User: The target is methylated-DNA--protein-cysteine methyltransferase.

Target sequence: MCVAVYSIDKSTLLGRTLMHSPVGELELSASVDGIVSVLLVKKNKAESELLDVTEDIGTLAQESIRKHLDQAQKELDEYFRGELTHFNVALDLSGTDFQQQVWRALQRIEYGESCSYQDIAEGISRPKAVRAVGAANGANPVAIIVPCHRVIGKNGKLTGYAYGVEMKQYLLDLEQGNGRSGL

Starting binder: DDEEDEDALEDLTEYELRAFVRRELRIAARIVRAAIANGVPEENIAEFLEWQLEYIELVLRRHRRRRRRRRR

The predicted pose of the binder on its target:
């Protein structure tokens, strides 16, 4: 869930699930159109209160949402095993046009590569909007799949937003294949 | 240049602006809670919040600038 209650499209029904990962518990949420959020969470009463999909929305909507969640979980599992370099799961990103330009530019950063906030700003033809790019990168609702961790440089303190330097380093090492038995 | 950064942003209606601010604050709060739970240093959390508040301010300044031009 991108804090979905106040996305510009506030009528979107969401389903969610939790999955285990090497970096901790991940909360996935989806609409009928695709994955809406991936967040690293801890066991926390407030975060476990997301609405579950119910049968009163029809079986086709439930199946679509469940398919998105199942696919995202499978692809994330494969990613963490080093077996997947490109996510194919559908995304349903909600945000301003500027935010969506930034998030689409993040998706163009290849597996195992990185770039700076300036590179992103230039790539969306807004070379002077570096601070706004940084803010949009930090507000990325779909961690890992939209690869905000691949943006590195001068504001690396909370890059990857809620997850800290250790998780960011873990993901970067995984993508370069160096986090494996080469220790 | 702040003015060029503002010009990169889209125009929002008053309703959309309020929804935007509420959404951004909720996202920031959720991220901060996760950061605290994962032991992220307070300095890094403060820097994240500074970036988010600067972004919100840029959107608000663009909205106020657009309203001024339309009143002329």
């Amino acid at each position: 869930m991108c804090v979905a209650v106040y996305s510009i499209d506030k009528s979107t029904l969401l389903g969610r699930t939790l999955m285990h990962s090497p970096v901790g518990e991940l909360e996935l949420s989806a609409s009928v159109d695709g994955i809406v959020s991936v967040l690293l969470v801890k066991k926390n009463k407030a975060e476990s209160e997301l609405l579950d999909v119910t049968e009163d929305i029809g079986t086709l909507a439930q199946e679509s949402i469940r398919k998105h969640l199942d696919q995202a979980q499978k692809e994330l599992d494969e990613y963490f095993r080093g077996e997947l370099t490109h996510f194919n799961v559908a995304l349903d990103l909600s945000g301003t046009d500027f935010q969506q330009q930034v998030w689409r530019a993040l998706q163009r950063i290849e597996y195992g590569e990185s770039c700076s906030y300036q590179d992103i700003a230039e790539g969306i033809s807004r070379p002077k909007a570096v601070r706004a790019v940084g803010a949009a990168n930090g507000a990325n609702p779909v961690a890992i799949i939209v690869p905000c961790h691949r943006v590195i440089g001068k504001n690396g303190k909370l890059t990857g937003y809620a997850y800290g330097v250790e998780m960011k380093q873990y993901l970067l090492d995984l993508e370069q294949g160096n986090g494996r038995s080469g220790l | 240049d702040d003015e060029e950064d503002e010009d990169a942003l889209e125009d929002l209606t008053e309703y959309e602006l309020r929804a935007f601010v509420r959404r951004e604050l909720r996202i920031a709060a959720r991220i901060v809670r996760a950061a605290i739970a994962n032991g992220v240093p307070e300095e890094n959390i403060a820097e994240f919040l500074e970036w988010q508040l600067e972004y919100i301010e840029l959107v608000l300044r663009r909205h106020r600038r657009r309203r001024r031009r339309r009143r002329r």

All structures and binding effects here are computed, and confirming them would take experiments.

What do the binder replacements N44E and Y55F do?

Advisor: Together they are predicted to strengthen binding, and both carry forward. In the binder's third helix, Asn44 has no steady contact, whereas Glu44 rests against target Val165 and hydrogen-bonds to its backbone. Phe55 gives up tyrosine's hydrogen bond to target Thr96, keeps Gln99, Ala132 and Ala135, and adds Phe98, a plausible partner for a nonpolar ring. Either replacement could be responsible.

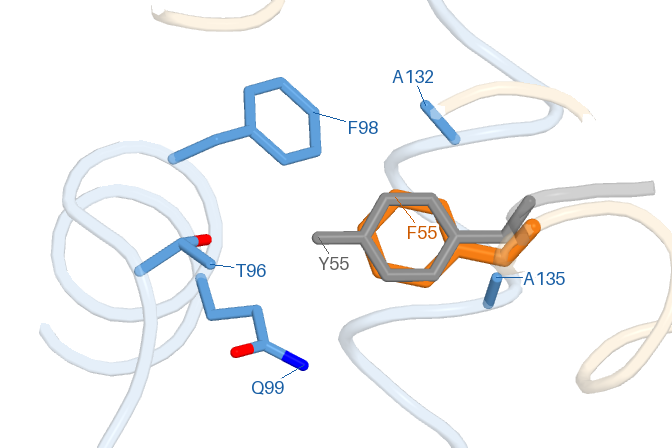
Y55F, with the old side chain gray, the new one orange, and target Thr96, Phe98, Gln99, Ala132 and Ala135 blue. Each close-up shows one of several predicted models, with close polar atoms joined by dashes; the text counts only contacts that most of the models share.

User: What about E44N with F55M?

Advisor: This variant ranks far worse. It has no reliable pose, so its contacts are unknown. Since the starting binder docks with Asn44, suspicion falls on losing the aromatic ring at 55.

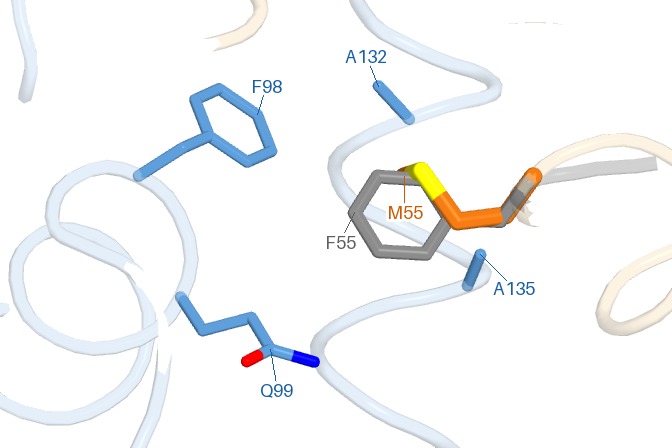
F55M beside target Phe98, Gln99, Ala132 and Ala135.

User: And R23M, in the second helix?

Advisor: Predicted binding is far weaker, with no dependable placement. Arg23 lies against target Ser94 and Gly95 and hydrogen-bonds to Gln99, a polar role that methionine probably cannot fill.

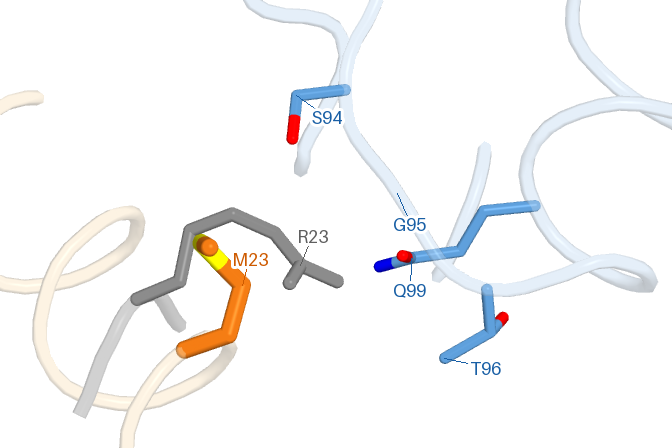
R23M near target Ser94, Gly95, Thr96 and Gln99.

User: How does R23T fare with N38V?

Advisor: It ranks worse. Thr23 loses arginine's contacts, while Val38 touches target Leu40 as asparagine does. Binder Asp5 and Arg30 also lose contacts. Threonine's short reach is a likely cause, though it is not isolated.

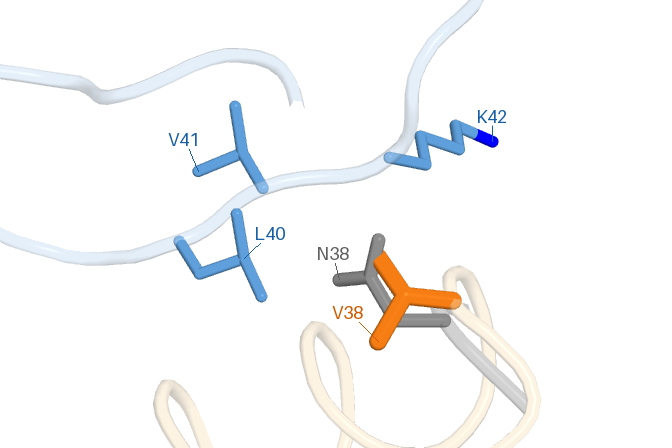
N38V beside target Leu40, Val41 and Lys42.

User: What happens with E4Y and F55K?

Advisor: There is a large predicted loss, and no trustworthy pose. Glu4, in the first helix, ordinarily touches target Lys128, and Phe55 sits in a largely nonpolar patch. Burying a charge there could be costly, but Tyr4 may contribute.

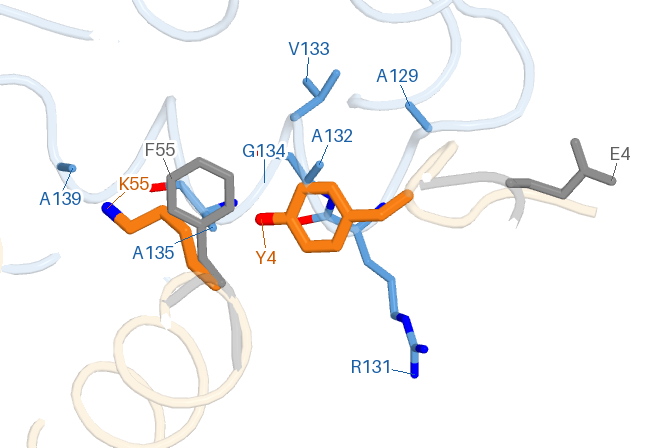
F55K and E4Y laid onto the earlier design's pose, with target residues including Ala129, Arg131, Ala132 and Ala135.

User: And E4D with I27Q?

Advisor: This is a better predicted binder and becomes the best design so far. Asp4 keeps the contact with target Lys128. In the second helix, Ile27 grazes target Ala139, and Gln27 also brushes Asn140 and Pro141. Binder Trp51 loses target Tyr117. These small shifts do not explain the gain.

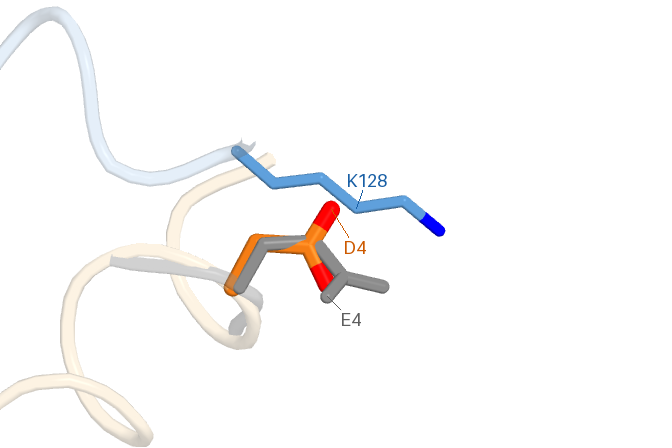
E4D beside target Lys128.

User: What does D5Y do in the first helix?

Advisor: It is predicted to weaken binding. Asp5 nestles against target Ala129, Arg131 and Ala132, hydrogen-bonding to the backbone of Arg131 and Ala132. Tyr5 merely touches Ala132. A small carboxylate probably suits the exposed backbone amides at the start of this target helix.

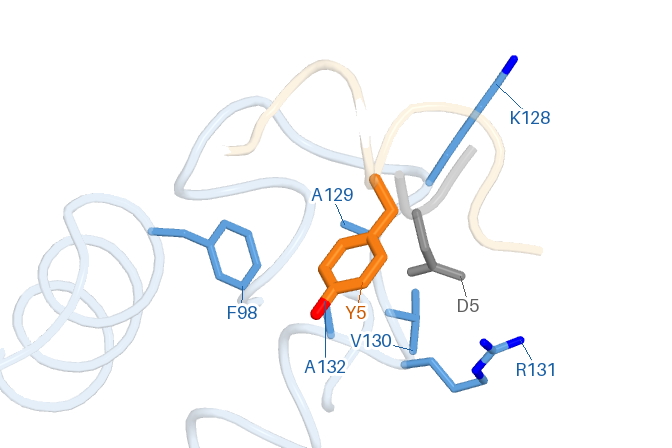
D5Y with target Phe98 and Lys128 through Ala132.

User: And V40K, in the loop after the second helix?

Advisor: The variant ranks worse. Val40 sits against target Tyr163 and Gly164, while Lys40 only skims Tyr163 and Glu166. A compact nonpolar group seems to fit better, even though binder Glu47 picks up target Thr159 in the variant.

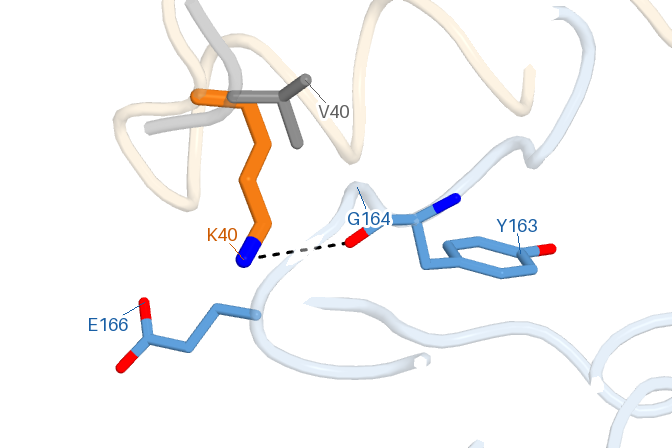
V40K near target Tyr163, Gly164 and Glu166.

User: How about D5E with Q52L?

Advisor: Predicted binding is much weaker, and no reliable pose emerges. Leucine cannot reproduce the hydrogen bond from Gln52, in the third helix, to the backbone of target Ala135. The longer Glu5 may also misplace its carboxylate, but the effects cannot be separated.

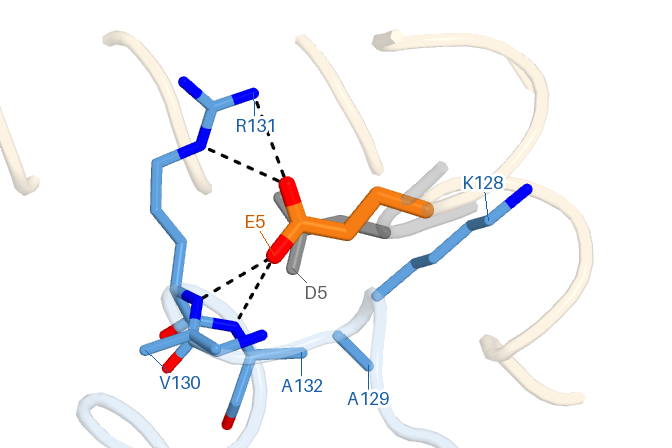
D5E beside target Lys128 through Ala132.

User: What comes of Q27S and A34I?

Advisor: They give a predicted loss. Ser27 drops glutamine's glancing contacts. Farther along the second helix, Ile34 keeps alanine's contact with target Leu39 and adds Val41 and Tyr163, but binder Ala37 loses target Lys42. The added bulk may shift the helix.

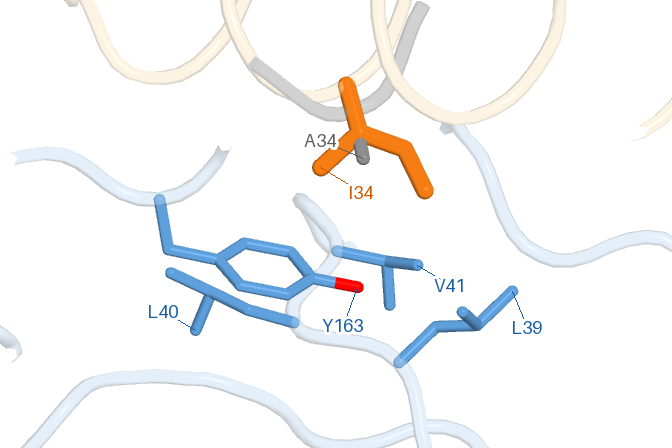
A34I among target Leu39, Leu40, Val41 and Tyr163.

User: And I31K, in the same helix?

Advisor: Predicted binding is stronger, and Lys31 joins the best design so far. Ile31 touches only target Ala162. Lysine keeps that contact, adds Tyr163 and hydrogen-bonds to the backbone of Gly138 and Asn140. Its hydrocarbon stem apparently preserves packing while its amine reaches carbonyl oxygens. Binder Arg23 also gains a hydrogen bond to the backbone of target Ser94.

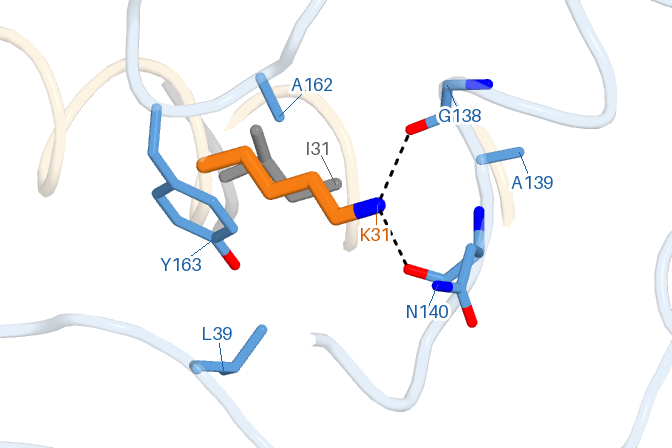
I31K with target Gly138, Asn140, Ala162 and Tyr163.

User: What about D1G with D5Y?

Advisor: This is a poorer predicted binder. Position 1 makes no lasting contact either way. Tyr5 touches target Arg131 and Ala132 without aspartate's backbone bonds, and binder Asp4, Ala8 and Leu9 lose contacts, suggesting that the whole segment loosens.

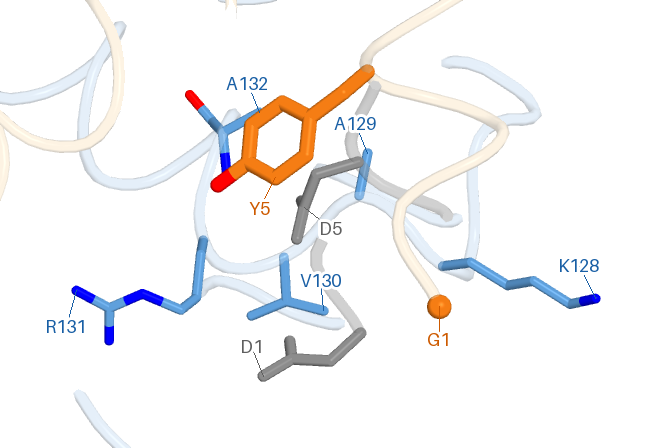
D5Y and D1G with target Lys128 through Ala132.

User: And D5Y with N38L?

Advisor: The pair ranks worse. Tyr5 again lacks the backbone bonds. In the second helix, Leu38 keeps target Leu40 and adds Tyr163, but forfeits asparagine's hydrogen bond to the Val41 backbone. Because D5Y is already unfavorable alone, leucine's own effect is unclear.

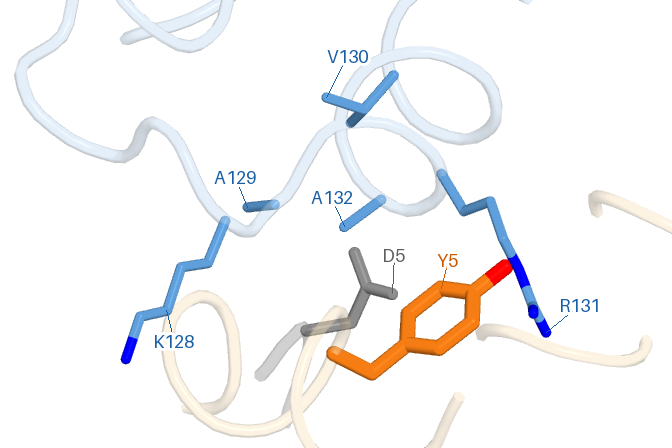
D5Y beside target Lys128 through Ala132.

User: What does W51E do in the third helix?

Advisor: Predicted binding is about unchanged, and Trp51 stays. Tryptophan lies against target Tyr117 and Gly134, glutamate against Gly134 and Ala135. The large ring therefore seems dispensable.

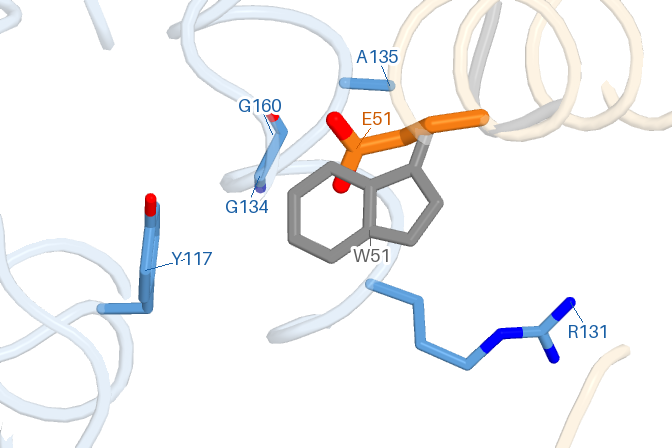
W51E near target Tyr117, Arg131, Gly134 and Ala135.

User: How does D5Y fare with Q27L?

Advisor: Predicted binding is weaker. Leu27 settles against target Leu39 and Pro141, where glutamine only brushes the surface. However, Tyr5 retains only target Ala132, and binder Leu9, Glu10 and Phe55 lose contacts with target Phe98. Any benefit from leucine appears too small to compensate.

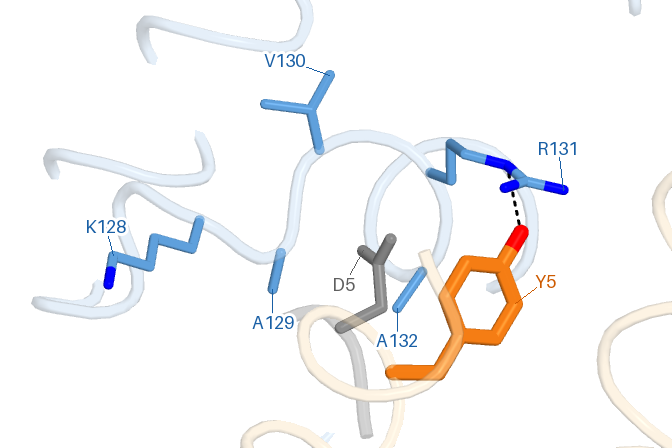
D5Y near target Lys128 through Ala132.

User: And Q52F?

Advisor: It ranks worse. Gln52 hydrogen-bonds to the backbone of target Ala135 and touches Ala139, whereas Phe52 finds no steady partner. Binder Asp2 and Asp5 gain salt bridges to target Arg131, but these apparently do not make up for the lost polar anchor.

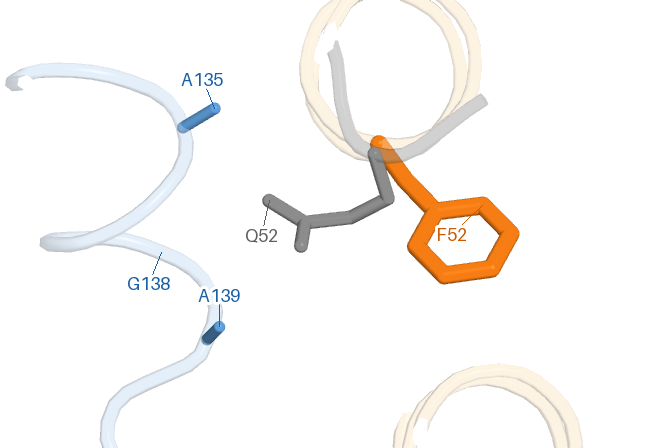
Q52F beside target Ala135, Gly138 and Ala139.

User: Which design is best overall?

Advisor: The one carrying E4D, I27Q, I31K, N44E and Y55F. It ranks far better than the start, and its interface is predicted with confidence.

Final binder: DDEDDEDALEDLTEYELRAFVRRELRQAARKVRAAIANGVPEEEIAEFLEWQLEFIELVLRRHRRRRRRRRR

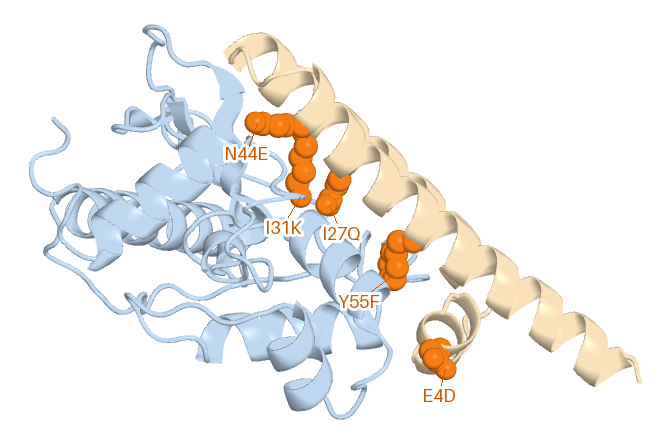
The final complex, with the target pale blue, the binder pale orange and side chains that differ from the start as orange spheres.

User: What does this target want from a binder?

Advisor: The predictions favor polar side chains that reach the target's backbone: aspartate at binder position 5 for Arg131 and Ala132, arginine at 23 for Ser94 and also the Gln99 side chain, lysine at 31 for Gly138 and Asn140, and glutamine at 52 for Ala135. Binder Asn38 and Glu44 make similar bonds, though neither is tested alone.

For packing, they favor valine at 40 and, judging from paired replacements, phenylalanine at 55 beside target Phe98. Binder position 51 appears more tolerant. They argue against aromatic rings at 5 or 52, methionine at 23, lysine at 40 and, less certainly, removing the ring at 55.